The starting design is a nanobody modelled against the N-terminal strand and a helical face of its target, a type II toxin-antitoxin system RelE/ParE family toxin from Weeksellaceae.

Target sequence: MVEKIIWTTQAKNELFDILDYWKNRNKSTIYSQKLFQLIQNQINLIILFPEIGRKTNFEDVRVKIIKEYLLFYEVKDSNLYILTIKSSKQNPNKFRIK

Starting nanobody: QVQLQESGGGLVQPGGSLRLSCSASGSSIRDYSMGWYRQALGKQRELVANILPDGMEVYIDSVKGRFTISRDNAKNMVYLQMNSLKPEDTAVYFCNAQRRLGILSSEIENYWGQGTQVTVSS

This is the structural model for those sequences.
């Protein structure tokens, strides 16, 4: 059972950059708020089913697709680590874990 | 704080039905993921079903098609309708309320009821 959620500094910054991108592009927070809620719901699903995401080339690292984004995560010692959030156009095998 | 109280457990024959209720108090359940877990004698507590704040329902494979979770936010109630019960469904059933304070929060709030016994036997 997942007991804690830990965001890397990289993943936090990426989340804010994504939300700011859509706010600035759309001149509105409507889509950013929708995307924010969708990301929260997907994390809640990962908490219930840690193996729901696809395996990656990195041991124990999984990926969940959320719209055009890839949320990379790992579960270790009852902690869910949110490692990075990348555009779906990026190669999922090329990322850094902080 | 959320306090949870289950009701509706009992003894039922195989193939029978039961409806479990979970009454929440202290806070609205609107923002909580509400769940039913079960623990059979000598086994670990396992997820049975969960209903997220947006109404998405999640079930383990062994109960899909037989069990239905629902919530009534206005009444602060969560239900588990259990149909086509089998002896392997025999367990103590627990209501759970789970929430994160924010998307970046590391802590997961968890509140549990005291449980209600479901026994499926001839």
């Amino acid at each position: 059972m997942v007991e804690k959620i830990i965001w890397t500094t990289q993943a936090k910054n990426e989340l804010f950059d994504i939300l700011d991108y859509w706010k600035n592009r759309n001149k509105s927070t409507i889509y950013s708020q929708k995307l924010f809620q969708l990301i929260q719901n997907q994390i809640n699903l990962i908490i219930l089913f840690p193996e729901i995401g696809r395996k990656t080339n990195f041991e124990d690292v999984r990926v969940k697709i959320i719209k055009e984004y890839l949320l990379f995560y790992e579960v270790k010692d009852s902690n869910l680590y949110i490692l990075t959030i990348k555009s779906s156009k990026q190669n999922p095998n090329k990322f850094r874990i902080k | 704080q959320v306090q949870l109280q289950e009701s509706g457990g009992g003894l039922v024959q195989p193939g029978g039905s039961l409806r479990l209720s979970c009454s929440a108090s202290g806070s609205s359940i609107r923002d909580y993921s509400m769940g039913w877990y079960r623990q059979a004698l000598g086994k670990q507590r396992e997820l049975v079903a969960n209903i997220l704040p947006d109404g998405m329902e999640v079930y383990i494979d062994s109960v899909k098609g037989r069990f239905t979770i629902s919530r009534d936010n206005a009444k602060n109630m969560v239900y588990l309708q259990m149909n086509s019960l089998k002896p392997e469904d025999t367990a103590v059933y627990f209501c759970n309320a789970q929430r994160r304070l924010g998307i970046l929060s590391s802590e997961i709030e968890n509140y549990w009821g005291q449980g209600t016994q479901v026994t499926v036997s001839s």

Residues are numbered sequentially along each chain, with no antibody scheme. In the binder's CDR3 loop, S106 pairs backbone to backbone with target I5, I108 rests against target V2, E3, I5 and I47, and I103 and L104 cover a hydrophobic patch around target W7. CDR2 lies along the target stretch from N41 to F49, while framework residues meet target M1, L48 and F49.

All structures and binding effects described here are computed, not measured. Each round makes one or more substitutions in the running best, initially the starting design, and is judged against it.

## Round 1: R100Q

What does R100Q do in CDR3?

It is predicted to leave stability about the same, and it is not kept. Glutamine retains the packing on target I5 but loses arginine's hydrogen bonds to target N44 and the Q40 backbone. Those bonds apparently bring little net benefit in this setting.

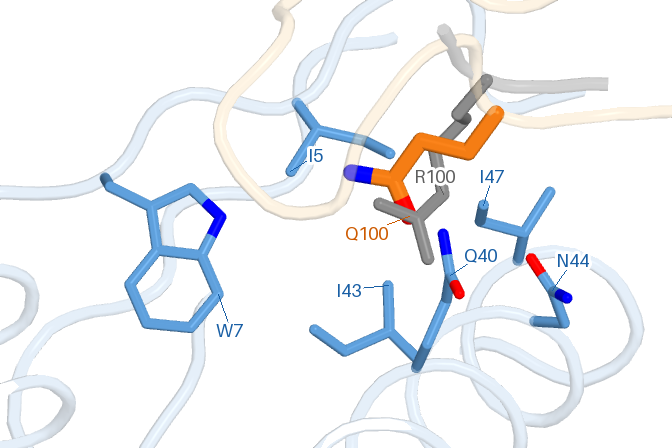
R100Q is shown with the old side chain in gray, the new one in orange, and target residues including I5, Q40 and N44 in blue. Here and below, any dashes link polar atoms that lie close in one sampled model; some don't hold up in repeat predictions, and the text doesn't count them.

## Round 2: M56Q

How does the complex respond to M56Q in CDR2?

Predicted stability hardly moves, so methionine stays. It packs against target L45, which the similarly sized but polar glutamine only grazes, suggesting that little depends on this hydrophobic contact.

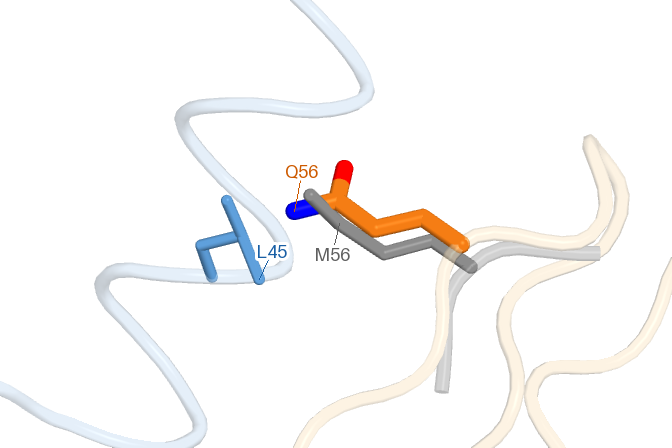
M56Q is shown beside target L45.

## Round 3: D54I

What follows from D54I in CDR2?

The substitution is predicted to destabilize the complex and is dropped. Aspartate hydrogen-bonds to target N41, whereas isoleucine scarcely reaches it. A hydrocarbon side chain cannot bond to that amide, so a polar residue probably suits this spot better.

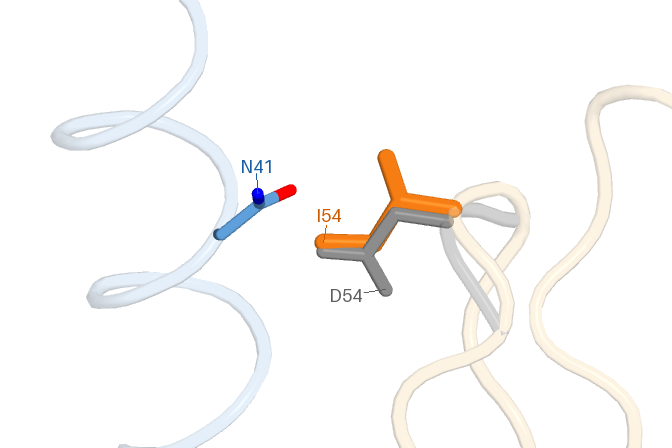
D54I appears next to target N41.

## Round 4: V58L

What is the effect of lengthening a CDR2 side chain with V58L?

A less stable complex is predicted, and valine is retained. Either residue packs on target L45 and F49, so the contacts do not explain the difference. Valine's compact shape may simply fit more comfortably.

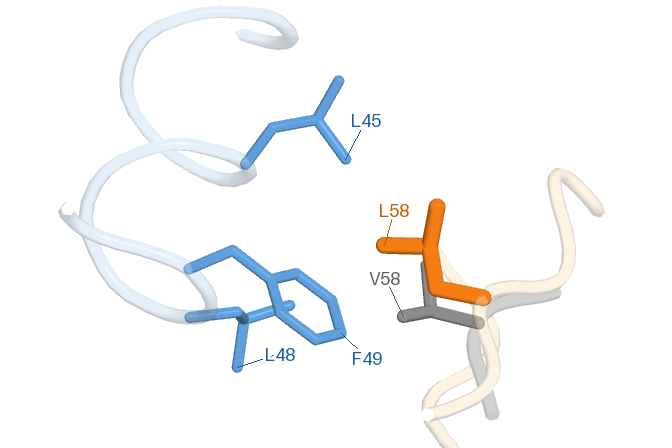
V58L is shown with target L45, L48 and F49.

## Round 5: N50V

How does N50V, also in CDR2, fare?

It is predicted to destabilize the complex, so the running best stands. Valine packs on target L48 just as asparagine does, leaving no clear cause in the contacts. A hydrophobic neighbor on the target does not guarantee that a hydrophobic substitution will help.

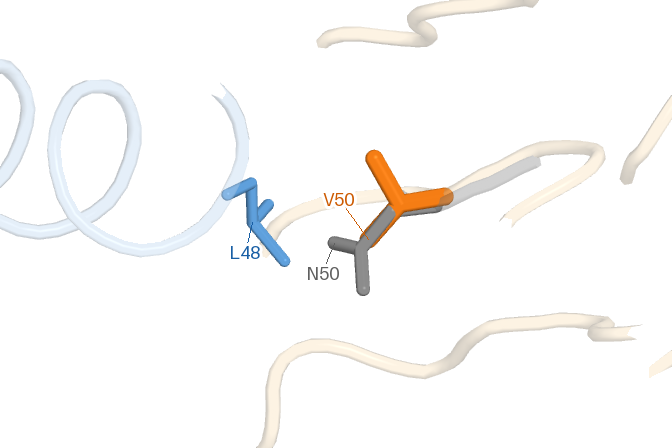
N50V is drawn against target L48.

## Round 6: Y59V

What happens when Y59V removes an aromatic ring from CDR2?

The prediction is essentially unchanged, and the substitution is set aside. Tyrosine only brushes target F49 and valine makes no lasting contact, which fits a position at the margin of the interface.

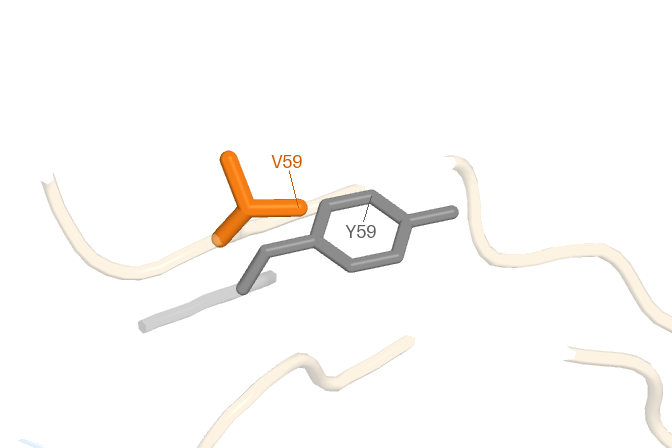
Y59V is shown with no target residue near enough to draw.

## Round 7: D54N+R100Q+S106G

What does D54N+R100Q+S106G do across CDR2 and CDR3?

Together, these substitutions are predicted to stabilize the complex, and they enter the running best. Binder N54 loses the hydrogen bond to target N41, and binder Q100 keeps its packing on target I5 without arginine's bonds. Binder G106 preserves the backbone pairing with target I5, which needs no side chain.

Other contacts shift. Binder L52, V58 and L104 gain packing on target N44, L48 and L15, respectively, while binder I103 loses its hold on target W7 and L15. The benefit may come from this resettling of the loops, but no single substitution can be credited.

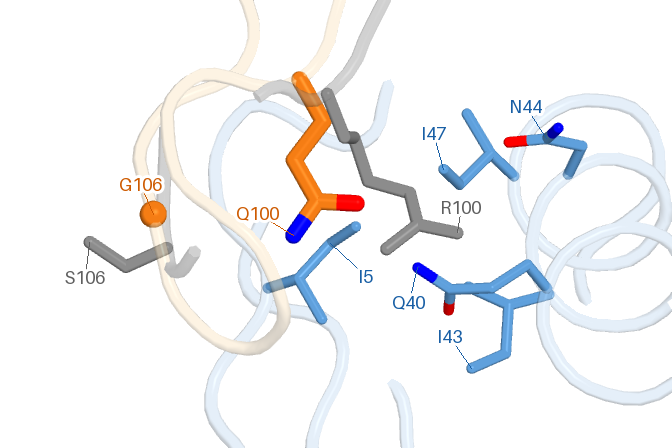
R100Q and S106G are shown with target I5, Q40, I43, N44 and I47.

## Round 8: V58G

What comes of removing a CDR2 side chain with V58G?

The change is predicted to destabilize the complex severely and is discarded. Valine packs on target L48 and F49 in the running best. The variant cannot be placed reliably on the target, so its contacts are unknown, but loss of that hydrophobic support is a plausible cause.

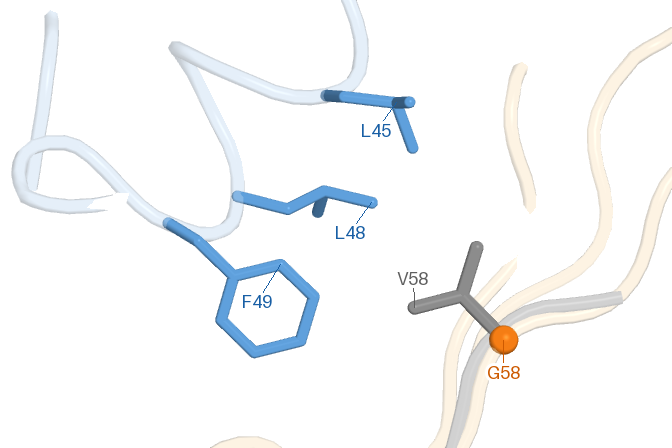
V58G is overlaid on the earlier design's pose beside target L45, L48 and F49.

## Round 9: V58I+L104H+S105T

How does V58I+L104H+S105T, spanning CDR2 and CDR3, turn out?

Strong destabilization is predicted, and none of it is kept. Beforehand, binder V58 packs on target L48 and F49, binder L104 sits among target W7, L15, F16 and F36, and binder S105 hydrogen-bonds to the target W7 backbone. No trustworthy arrangement emerges for the variant. Polar histidine may suit the hydrophobic patch poorly, though the other substitutions could also be responsible.

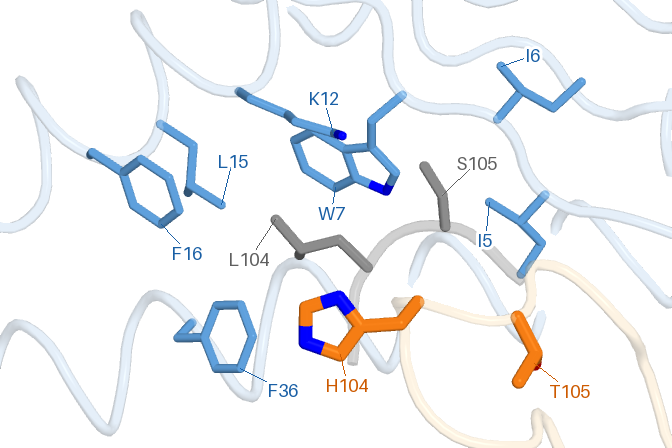
L104H and S105T are overlaid on the earlier design's pose near target residues including W7, L15, F16 and F36.

## Round 10: S105D

What does a negative charge do when S105D places it in CDR3?

The computed effect is about neutral, so serine remains. Aspartate keeps the hydrogen bond to the target W7 backbone and adds a salt bridge to target K12. The cost of drawing charged groups out of water may cancel their attraction.

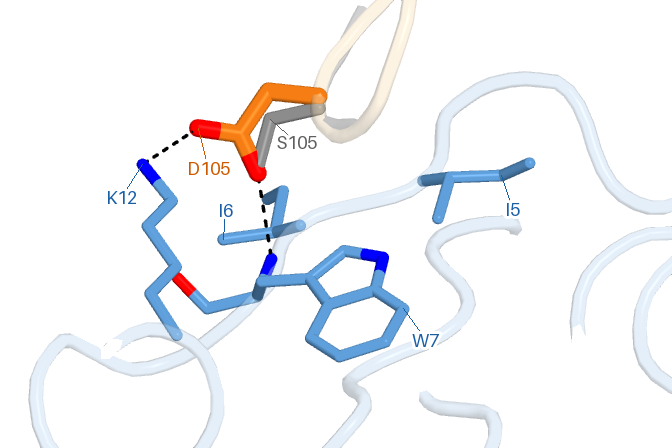
S105D appears with target I5, I6, W7 and K12.

## Round 11: M56Q

How does M56Q behave in CDR2 of the present running best?

This time it is predicted to stabilize the complex, and it is carried forward. Glutamine maintains methionine's packing on target L45 while its amide hydrogen-bonds to target N41. Binder N54 also bonds to that asparagine and binder L52 gains packing on target L45, although binder V58 loses target L48.

The same substitution is neutral in round 2. The changes adopted since then probably position glutamine to serve polar and hydrophobic neighbors at once.

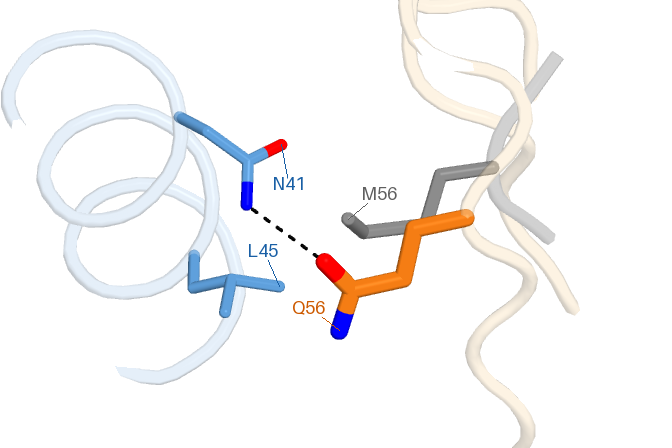
M56Q is shown with target N41 and L45.

## Round 12: I103Y

What results from putting a ring into CDR3 with I103Y?

No appreciable change in stability is predicted, and isoleucine stays. Tyrosine keeps the packing on target F36 and adds target F16, but this position's backbone hydrogen bond to target Q40 disappears. The gain and loss may offset each other.

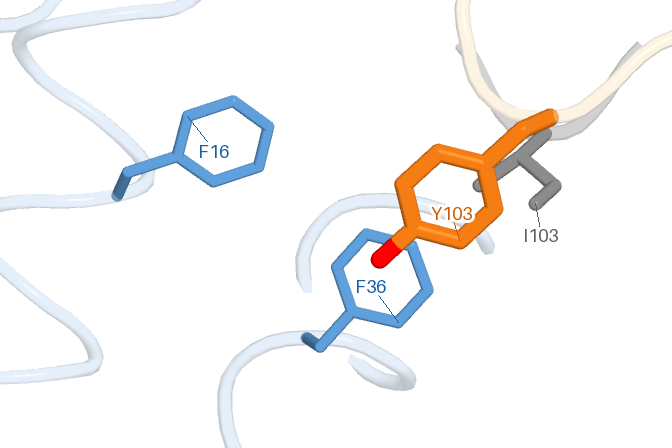
I103Y is drawn beside target F16 and F36.

## Round 13: I108Y

And what does I108Y do, farther along CDR3?

It is predicted to destabilize the complex greatly and is rejected. Tyrosine still packs on target E3, K4, I5 and I47, but loses target V2 and the backbone pairing with E3. Hydrogen bonds from binder N54 to target N41 and from binder I103 to target Q40 also vanish, as does binder Q56's packing on target L45. The bulky ring likely pushes the loop out of line with the strand, disturbing distant contacts.

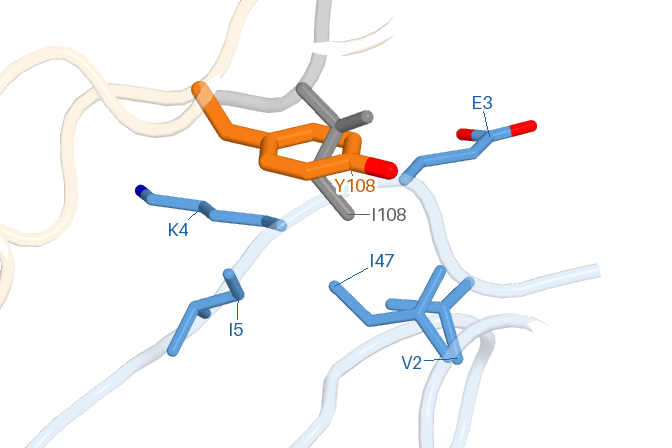
I108Y is shown among target V2, E3, K4, I5 and I47.

## Round 14: S33D+Y59G+L104I

What happens with S33D+Y59G+L104I, a substitution in each CDR?

The predicted complex is far less stable, so the running best is unchanged. Binder position 33 skims target N44 before and after, and binder G59 gives up a faint contact with target F49. Binder I104 keeps target W7, K12 and F36 and gains a backbone hydrogen bond to W7, but lacks leucine's packing on target L15 and F16. Binder L52 also loses target N44 and L45, and binder N54 its bond to target N41. The damage cannot be assigned to one substitution.

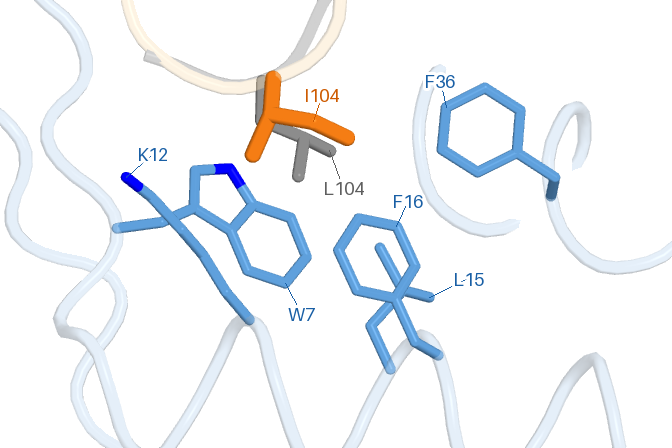
L104I appears with target W7, K12, L15, F16 and F36.

## Round 15: L101P

How does CDR3 take to a proline, introduced by L101P?

The proline is predicted to stabilize the complex and joins the running best. Leucine has no persistent target contact, whereas proline packs on target I5. Neighboring binder Q100 now packs on target I43 and hydrogen-bonds to target N44 and the Q40 backbone.

In exchange, binder I103 loses its bond to target Q40, and binder L104 and E107 lose packing on target K12 and K4, respectively. Proline restricts the backbone and may hold the loop in a shape that presents binder Q100 to the helix.

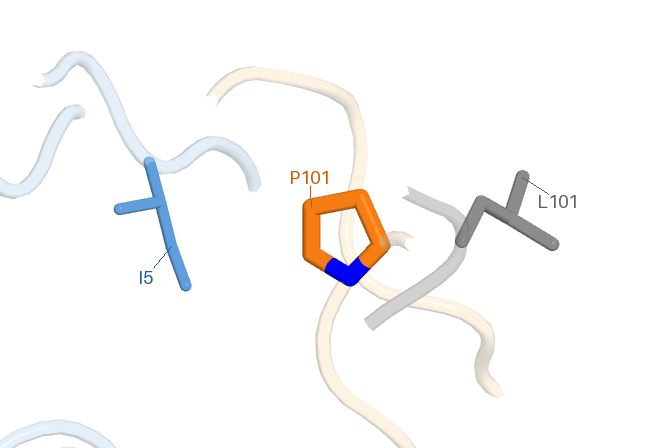
L101P is shown against target I5.

## Round 16: L52Y

What is the consequence of L52Y in CDR2?

A large loss of stability is predicted, so leucine is kept. Tyrosine packs on the same target residues, N44 and L45, and binder Q100 even gains packing on N44. However, binder N54 and Q56 lose their hydrogen bonds to target N41, and Q56 comes off target L45. The larger ring seems to crowd its neighbors away from the helix.

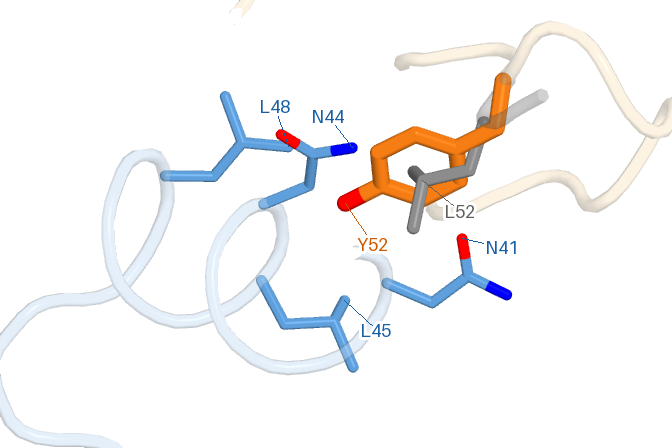
L52Y is drawn with target N41, N44, L45 and L48.

## Round 17: S105A

What does removing a CDR3 hydroxyl through S105A do?

It is predicted to destabilize the complex and is not adopted. Serine hydrogen-bonds to the target W7 backbone, while alanine only lightly meets target I5, I6 and W7. Aspartate keeps that bond and is tolerated in round 10, which supports the inference that the bond matters.

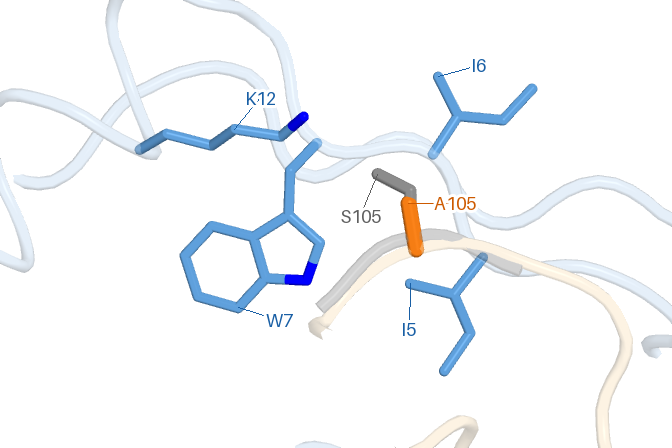
S105A appears beside target I5, I6, W7 and K12.

## Round 18: P101V+L104S+I108Y

How does P101V+L104S+I108Y, all within CDR3, affect the complex?

The combination is predicted to destabilize it sharply and is dropped. Binder V101 loses proline's contact with target I5. Binder S104 trades packing on target W7, L15 and F36 for a backbone hydrogen bond to target K12, and binder Y108 again loses target V2 and the pairing with E3. Binder I103 picks up target W7, but binder Q100 loses its contacts with target Q40, I43 and N44. I108Y alone is very costly in round 13, so the share of the others is uncertain.

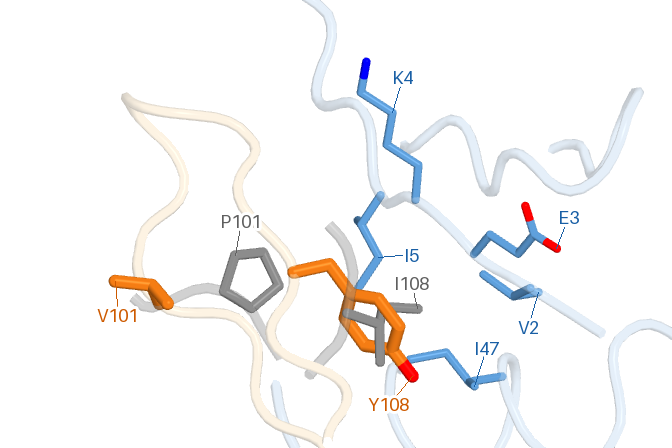
I108Y and P101V are shown with target V2, E3, K4, I5 and I47.

## The final design

The overall best carries D54N+M56Q+R100Q+L101P+S106G. It is predicted to form a far more stable complex than the starting design, and its interface is modelled with confidence.

Final sequence: QVQLQESGGGLVQPGGSLRLSCSASGSSIRDYSMGWYRQALGKQRELVANILPNGQEVYIDSVKGRFTISRDNAKNMVYLQMNSLKPEDTAVYFCNAQRQPGILSGEIENYWGQGTQVTVSS

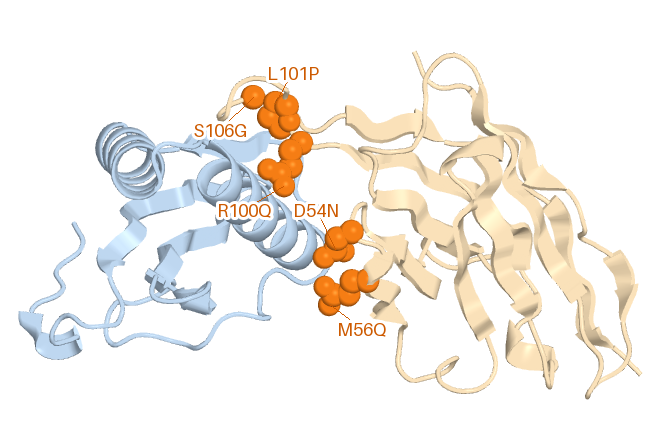
The whole final complex shows the target in pale blue, the binder in pale orange, and the side chains that differ from the start as orange spheres.

## What this target wants

Along the target's N-terminal strand, the predictions favor a close-fitting CDR3. Binder G106 and I108 pair with the backbones of target I5 and E3, and a small hydrogen-bonding side chain at binder position 105 meets the target W7 backbone. Binder P101 appears to help Q100 engage target Q40, I43 and N44. Binder L104 covers target W7, L15 and F36, although its replacements are tested only in combinations.

Along the helix, the predictions favor polar side chains at binder positions 54 and 56 facing target N41, leucine at 52 against target N44 and L45, asparagine at 50 on target L48, and valine at 58 on target F49. Binder Y37, L47 and W112 supply framework packing that remains untested.

On the binder, the predictions argue against bulky tyrosine at 52 or 108, hydrophobic replacements at 50, 54 or 105, and either enlarging or removing the side chain at 58. They favor substitutions that let neighboring residues settle onto the target, while an added salt bridge or aromatic contact alone need not improve predicted binding.